Side-chain substitutions in a minibinder against a Pseudomonas DUF4145 protein

The target was a DUF4145 domain-containing protein from Pseudomonas.

Target sequence: MNVESIEKDFRTLVEGETDLLNLVVKLHFSIDKVLDKTLFEALPMANVMELRRVSFLLKFDFLSALGVLSSDVRKFFDYCNGIRNTFAHNPYAIFSDKDVSKAKSLLLSHQCSVVPKSFRTEKNSVEVLKTLFTVCFLQVVVSYEDLCRKKVLNLITSEMTYEAAVGKERKFQGKKSVHEEFEHRCVERLGVLYPAIKSGEYYNKAIFK

Starting binder sequence: MSKRFKRKARADLYRARRKLKKIFGEGQLPFFTEDFIDDFVDNATKDQVQNLVDFFAEFDFERYDN

Predicted structure:
Amino acid sequence: MNVESIEKDFRTLVEGETDLLNLVVKLHFSIDKVLDKTLFEALPMANVMELRRVSFLLKFDFLSALGVLSSDVRKFFDYCNGIRNTFAHNPYAIFSDKDVSKAKSLLLSHQCSVVPKSFRTEKNSVEVLKTLFTVCFLQVVVSYEDLCRKKVLNLITSEMTYEAAVGKERKFQGKKSVHEEFEHRCVERLGVLYPAIKSGEYYNKAIFK
Amino acid sequence: MSKRFKRKARADLYRARRKLKKIFGEGQLPFFTEDFIDDFVDNATKDQVQNLVDFFAEFDFERYDN
């Protein structure tokens, strides 16, 4: 059973990268892949789509229309996509002081829980760039995990509601409460359906506030 | 089952349905419809209706609410 998190794979991919173009490509690719993974879970018949033919921003817009990603954060994904396109068309592109100022203005205008406190004084353009992309990446990862957990919650809710409705008494093994049995079933089913997602609290954490 | 019991049970189950729709969205519990609730309250035994009401009374909706 693979229990490694999507975040761990992301950190491994980018940790040793020193070339700016390669870094932007890797960061953008990582977001694009978790957008794909999220769309695959969000769409009833996702396997009929050729996701490689769907643009980065269109993937965001589908997930926003499905209520998985907030439209309020579209501007960050648009900016990341613009940066990647600039670097793809100009191998000598830089992340200028103006780019740094814009990225910081965007990130600091939102109460983003994952932005380190030291970011306010961060002047290194590479670190600001990494922060911008990492925030977008983590937003999609959190939304993906929340979607998968809610799908499991819905399945267990439906099963236990049906059991209660058909007259089965609340005879849970070990005389567990409804809450305890519900959480036990959710943890077990999550491990079967989504083994790569950490078991634990079901939560609704926003990266952007 | 008394009319008072049925009215209270229906209200409790409708409230539970609204909370589940908030958490999961429209259409995510396809069997737990208003028609199902009305039919269930009218036609199930008192013990069955009370069992479902008690199930939702113990359910922690706020833990999973956005």

All structures and outcomes described here were predicted computationally, and none was tested experimentally.

1. The first variant changed Glu58 to Arg in the binder's third helix. The glutamate formed a salt bridge with target Arg170, lay against target Val178 and hydrogen-bonded to its backbone. Predicted binding was weaker than for the starting design, which was retained. The variant could not be placed reliably on the target, possibly because a positive side chain beside Arg170 turned an attraction into a repulsion.

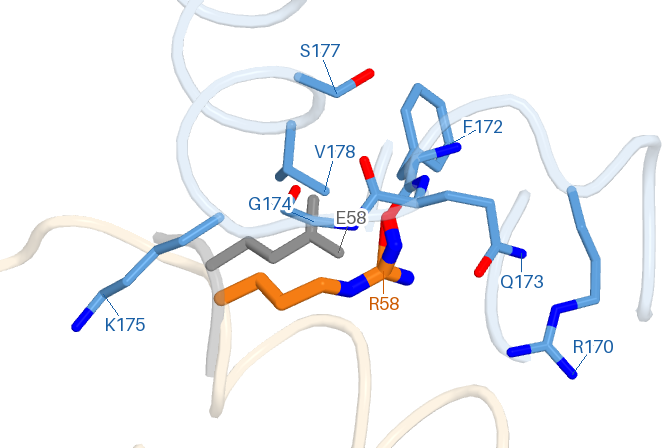
Glu58 to Arg, with the old side chain in gray, the new one in orange and target residues, including Arg170 and Val178, in blue. These views use one predicted model apiece and draw its polar contacts as dashes; some don't hold up in repeat predictions, and the text doesn't count them.

2. Phe24 to Tyr, in the first helix, was combined with Asn51 to Asp, in the third. Phe24 rested against target Lys150, Leu153 and Asn154, while Asn51 hydrogen-bonded to the backbone of target Ala164. The pair was predicted to bind worse and was dropped. No dependable binding arrangement emerged. Burying a hydroxyl or losing the amide's hydrogen-bond donor could each have been costly, but their effects were not separated.

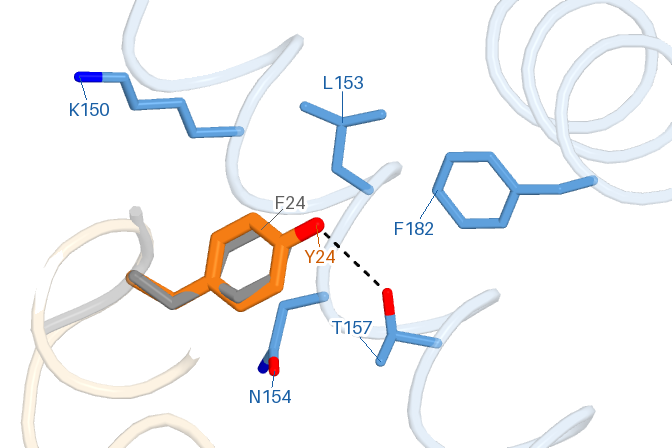
Phe24 to Tyr, shown with target Lys150, Leu153 and Asn154.

3. At the binder's C-terminus, Asn66 to Ser shortened a residue that contacted target Asn204. Predicted binding was essentially unchanged, and the starting design stood. The serine only grazed target Lys150, suggesting that the original contact had contributed little.

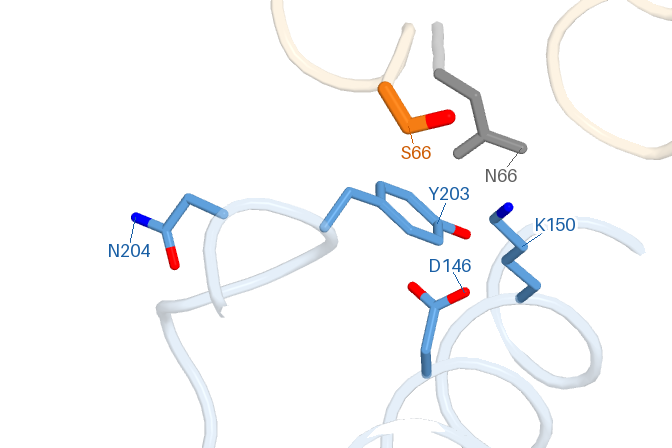
Asn66 to Ser, with target Lys150 and Asn204 among the residues drawn.

4. Gln48 to Val replaced a third-helix residue lying against target Gly167. The modelled interface deteriorated, so glutamine stayed. With the binder's position now uncertain, no new contacts could be assigned. Valine is shorter, branches near the backbone and is less suited to helices, so it may have lost reach or disturbed the local fold.

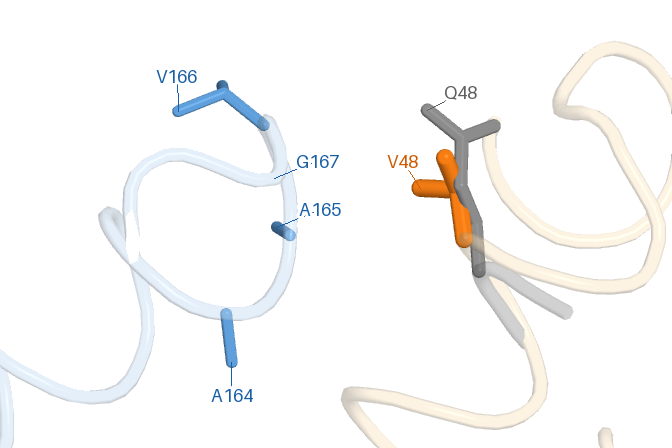
Gln48 to Val beside target residues Ala164 through Gly167.

5. In the second helix, Phe36 to Leu altered a residue that made only glancing contact with target Ala165. This variant was predicted to bind better and became the best design so far. Leu36 itself had no persistent target contact. Elsewhere, binder Phe31 exchanged target Tyr162 for Thr157, binder Arg63 gained packing against target Glu183, and binder Asn51 lost its hydrogen bond. The benefit was probably indirect, with the smaller side chain letting the helices settle differently.

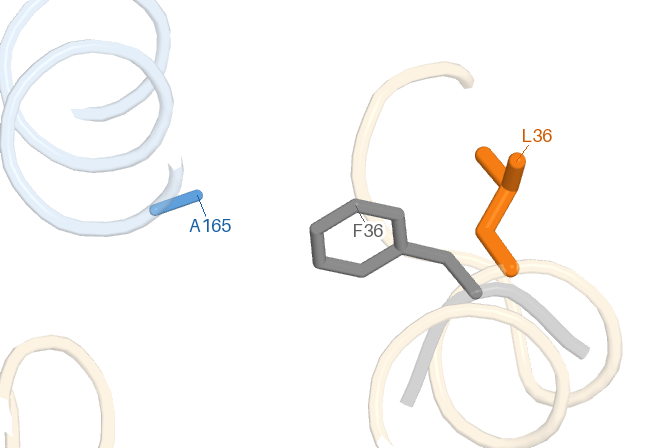
Phe36 to Leu, shown with target Ala165.

6. Further along that helix, Phe40, whose ring sat against target Ala165, was changed to Asn. Predicted binding was much weaker, and the substitution was discarded. The complex no longer had a well-defined geometry. A short polar amide was presumably a poor replacement for a broad nonpolar ring covering an alanine methyl group.

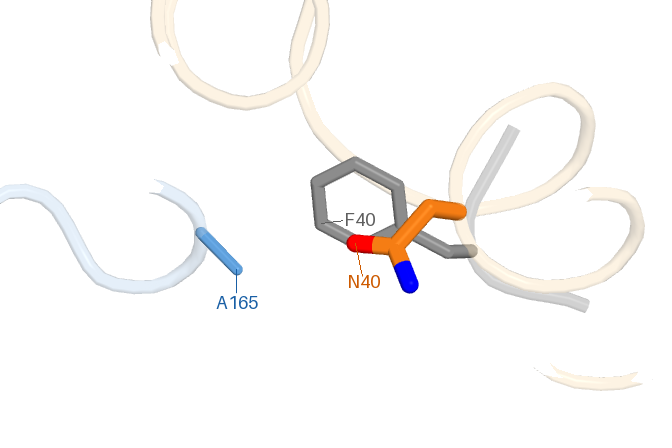
Phe40 to Asn, shown with target Ala165.

7. Phe40 to Arg put a long, charged side chain in place of the same ring over target Ala165. The modelled interface deteriorated sharply, and phenylalanine was kept. Again the binder found no reliable placement. Since both a short and a long polar residue fared badly, the position appeared to need hydrophobic character more than length.

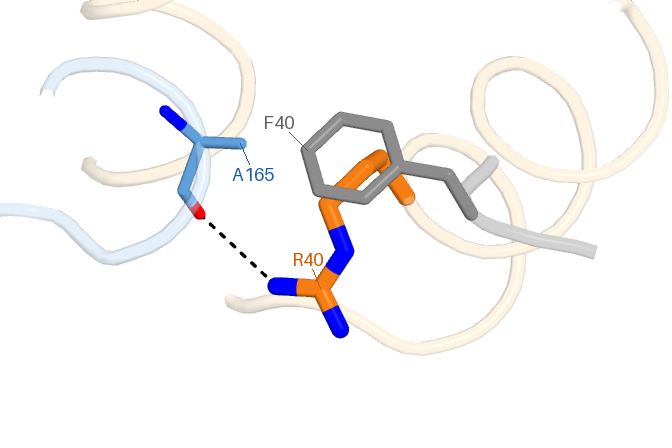
Phe40 to Arg, shown with target Ala165.

8. Lys21 to Val, in the first helix, was paired with Asp65 to Phe, in the C-terminal loop. Neither original residue touched the target consistently. Predicted binding was stronger, and both substitutions were carried forward with Leu36. Val21 still made no lasting contact, whereas Phe65 lay against target Lys150 and Leu153. Binder Asn51 regained its hydrogen bond, and binder Leu52 and Phe59 reached target Ala164 and Val178, respectively. Meanwhile, binder Arg63 lost its salt bridge and packing with target Glu183, and binder Tyr64 left Leu153. A ring covering leucine and the aliphatic stem of lysine offered a plausible explanation, although neither substitution was tested alone.

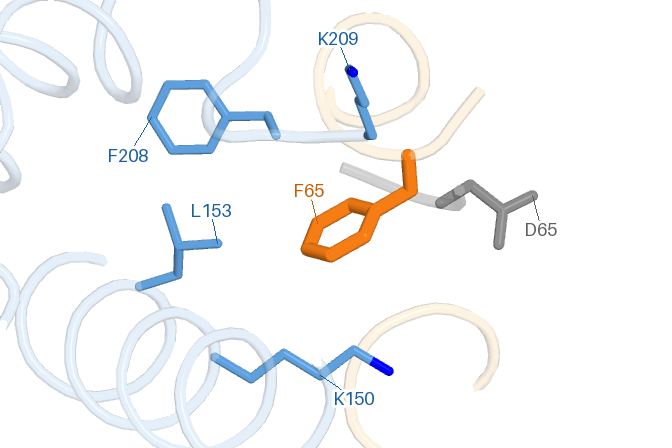
Asp65 to Phe, shown with target Lys150, Leu153, Phe208 and Lys209.

9. The next variant combined Glu58 to Trp with Asp60 to Tyr. In the best design so far, Glu58 only leaned on target Val178, and the backbone of loop residue Asp60 hydrogen-bonded to target His179. The variant was predicted to bind about equally well, and neither change was adopted. Trp58 kept Val178 and spread across target Phe172 through Lys175, while Tyr60 preserved the backbone bond, which needs no particular side chain. Binder Asp54 gained a salt bridge to target Arg170, but binder Phe31, Asn51 and Tyr64 lost contacts, perhaps offsetting the gains.

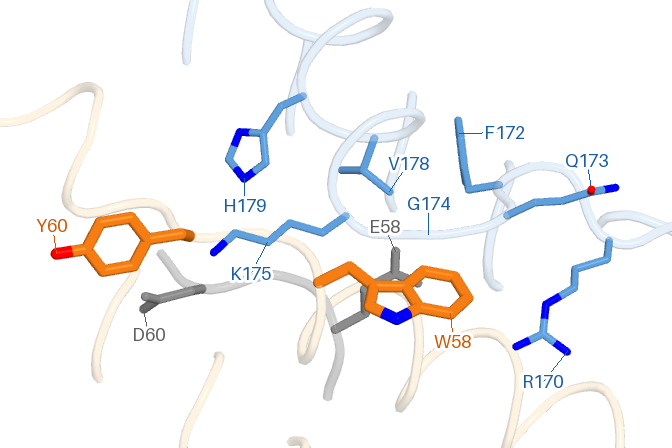
Glu58 to Trp and Asp60 to Tyr, with target Phe172 through Lys175, Val178 and His179.

10. Tyr64 to Phe removed the hydroxyl from a loop residue that touched target His179, Phe182, Glu183 and Phe208 and hydrogen-bonded to Glu183. Predicted binding hardly moved, so tyrosine remained. The new ring contacted target Leu153, His179, Phe182 and Glu183. Binder Phe61 also reached Phe182, while binder Asp60 lost its backbone bond. The ring therefore seemed more important than its hydroxyl.

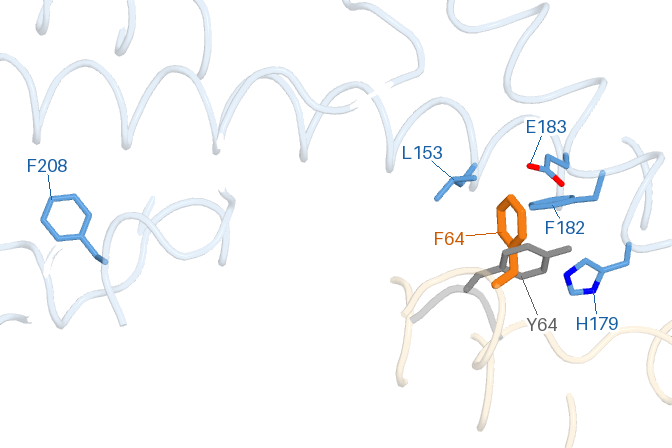
Tyr64 to Phe among target Leu153, His179, Phe182, Glu183 and Phe208.

11. Phe55 to Ile replaced a third-helix ring nestled among target Met160, Ala164 and Val178. The variant was predicted to bind far worse and was set aside. No trustworthy model of the complex resulted. Although hydrophobic, isoleucine probably could not span this nonpolar patch as the larger, flat ring did.

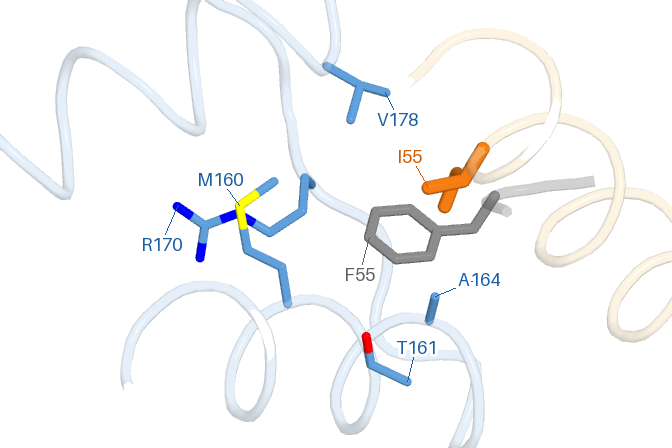
Phe55 to Ile, shown with target Met160, Ala164 and Val178.

12. Binder Glu58, still resting on target Val178, was next changed to Ile. The modelled interface was of similar quality, and the best design so far was unchanged. Ile58 touched target Gly174, Lys175 and Val178, while binder Phe31 and Tyr64 lost target Thr157 and Phe208, respectively. Together with the tryptophan variant, this suggested that a negative charge was dispensable here, and that arginine, tested in an earlier design, had suffered from its positive charge.

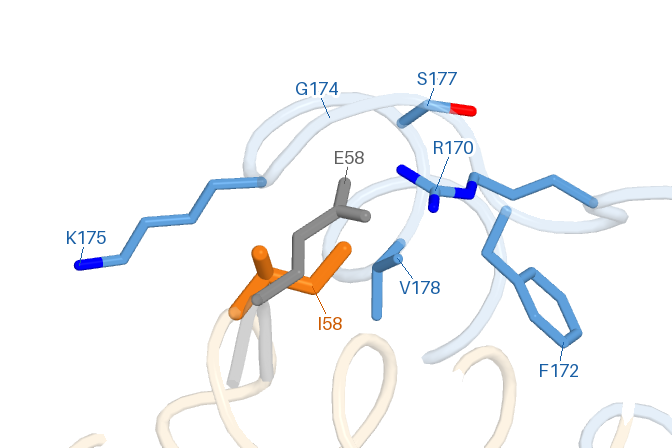
Glu58 to Ile, shown with target Arg170, Gly174, Lys175 and Val178.

13. Phe55 to Ala reduced the side chain contacting target Met160, Ala164 and Val178 to a methyl group. Predicted binding became far weaker, and Phe55 was retained. The binder could not be positioned with confidence. Because alanine favors helices, lost packing was a likelier cause than helix disruption, in keeping with the isoleucine result.

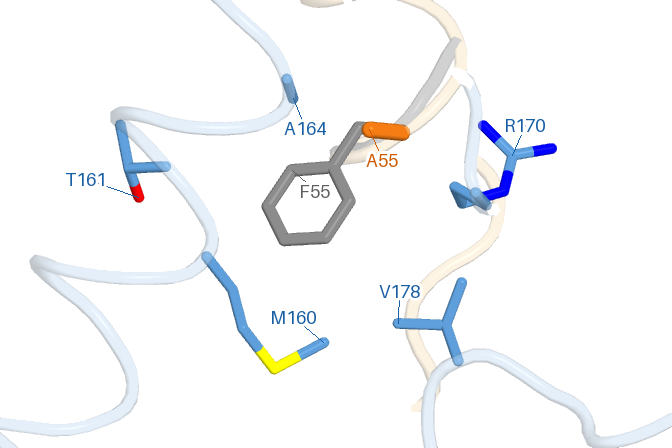
Phe55 to Ala, overlaid on the earlier design's pose, with target Met160, Ala164 and Val178.

14. Leu20 to Tyr was introduced together with Tyr64 to Phe. Leu20, in the first helix, contacted target Thr157, while Tyr64 touched target His179, Phe182, Glu183 and Phe208 and hydrogen-bonded to Glu183. The modelled interface deteriorated greatly, and the pair was rejected. Tyr20 kept Thr157 and added a hydrogen bond to target Asn154, whereas Phe64 held only His179 and Phe182. Binder Phe31, Phe32 and Asn51 lost their contacts with target Thr157, Thr161 and Ala164, respectively. As Phe64 alone had been tolerated, the bulkier Tyr20 was the likely cause, alone or in combination, perhaps by prying its neighbors off the target helix.

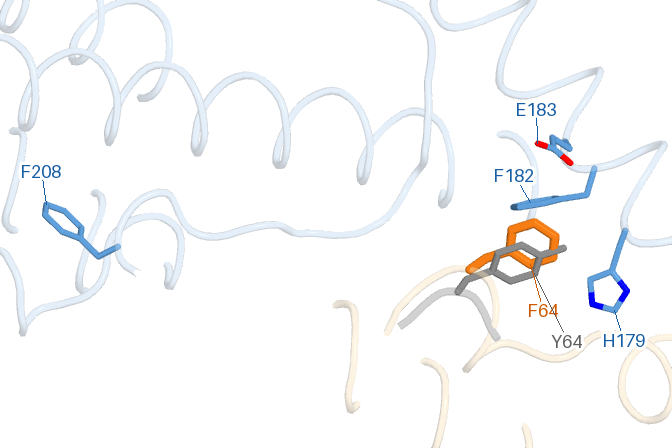
Tyr64 to Phe in the double variant, with target His179, Phe182, Glu183 and Phe208.

15. Phe65 to Trp enlarged the loop residue lying on target Lys150 and Leu153. There was little difference in predicted binding, and phenylalanine was kept. Trp65 touched only Lys150, and binder Tyr64 lost target Phe208. The site apparently accommodated a larger ring without benefiting from it.

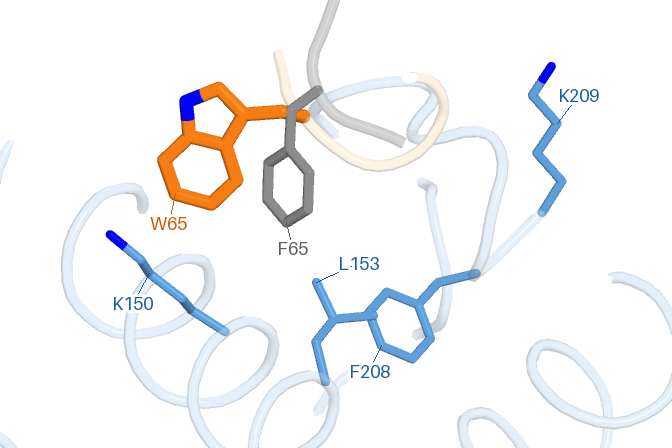
Phe65 to Trp, shown with target Lys150, Leu153, Phe208 and Lys209.

16. Phe61 to Ile changed a loop residue that rested against target Thr157. The modelled interface improved, and the substitution was accepted. Ile61 contacted target Phe182 instead, suggesting that a compact branched side chain fitted well beside binder Phe59 and Tyr64 around that ring.

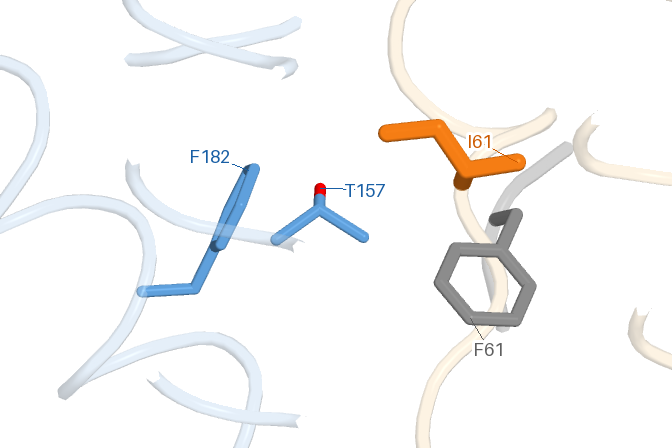
Phe61 to Ile, shown with target Thr157 and Phe182.

This last variant was the best overall, carrying Lys21 to Val, Phe36 to Leu, Phe61 to Ile and Asp65 to Phe. It was predicted to bind far better than the starting design, and its interface was modelled with confidence.

Final binder sequence: MSKRFKRKARADLYRARRKLVKIFGEGQLPFFTEDLIDDFVDNATKDQVQNLVDFFAEFDIERYFN

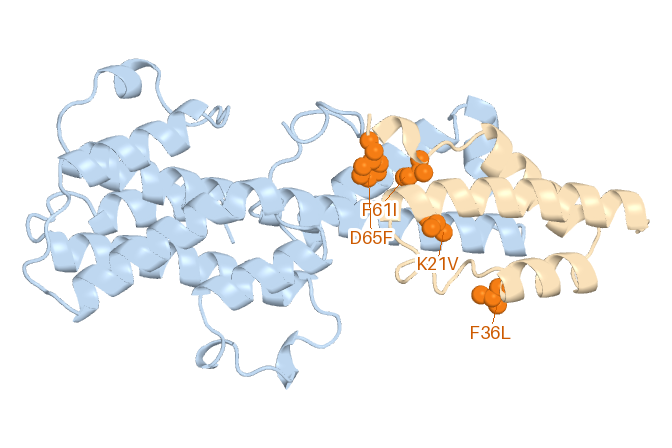
The final complex, with the target in pale blue, the binder in pale orange and the substituted side chains as orange spheres.

Taken together, the predictions favored broad hydrophobic coverage of the target's helices. The clearest preferences were for phenylalanine at binder position 55, against target Met160, Ala164 and Val178, and at position 40, against target Ala165. In the binder's C-terminal loop, they favored isoleucine at 61 and accepted tyrosine or phenylalanine at 64, both against target Phe182. An aromatic residue at 65 near target Lys150 and Leu153 probably helped, though it arrived with Val21, and leucine at 36 appeared to help indirectly. Binder positions 58 and 66 were more permissive, and extra contacts at 58 brought no predicted gain. The changes to avoid were smaller side chains at 55, polar ones at 40, arginine at 58, valine at 48, probably tyrosine at 20, and the pairing of Tyr24 with Asp51.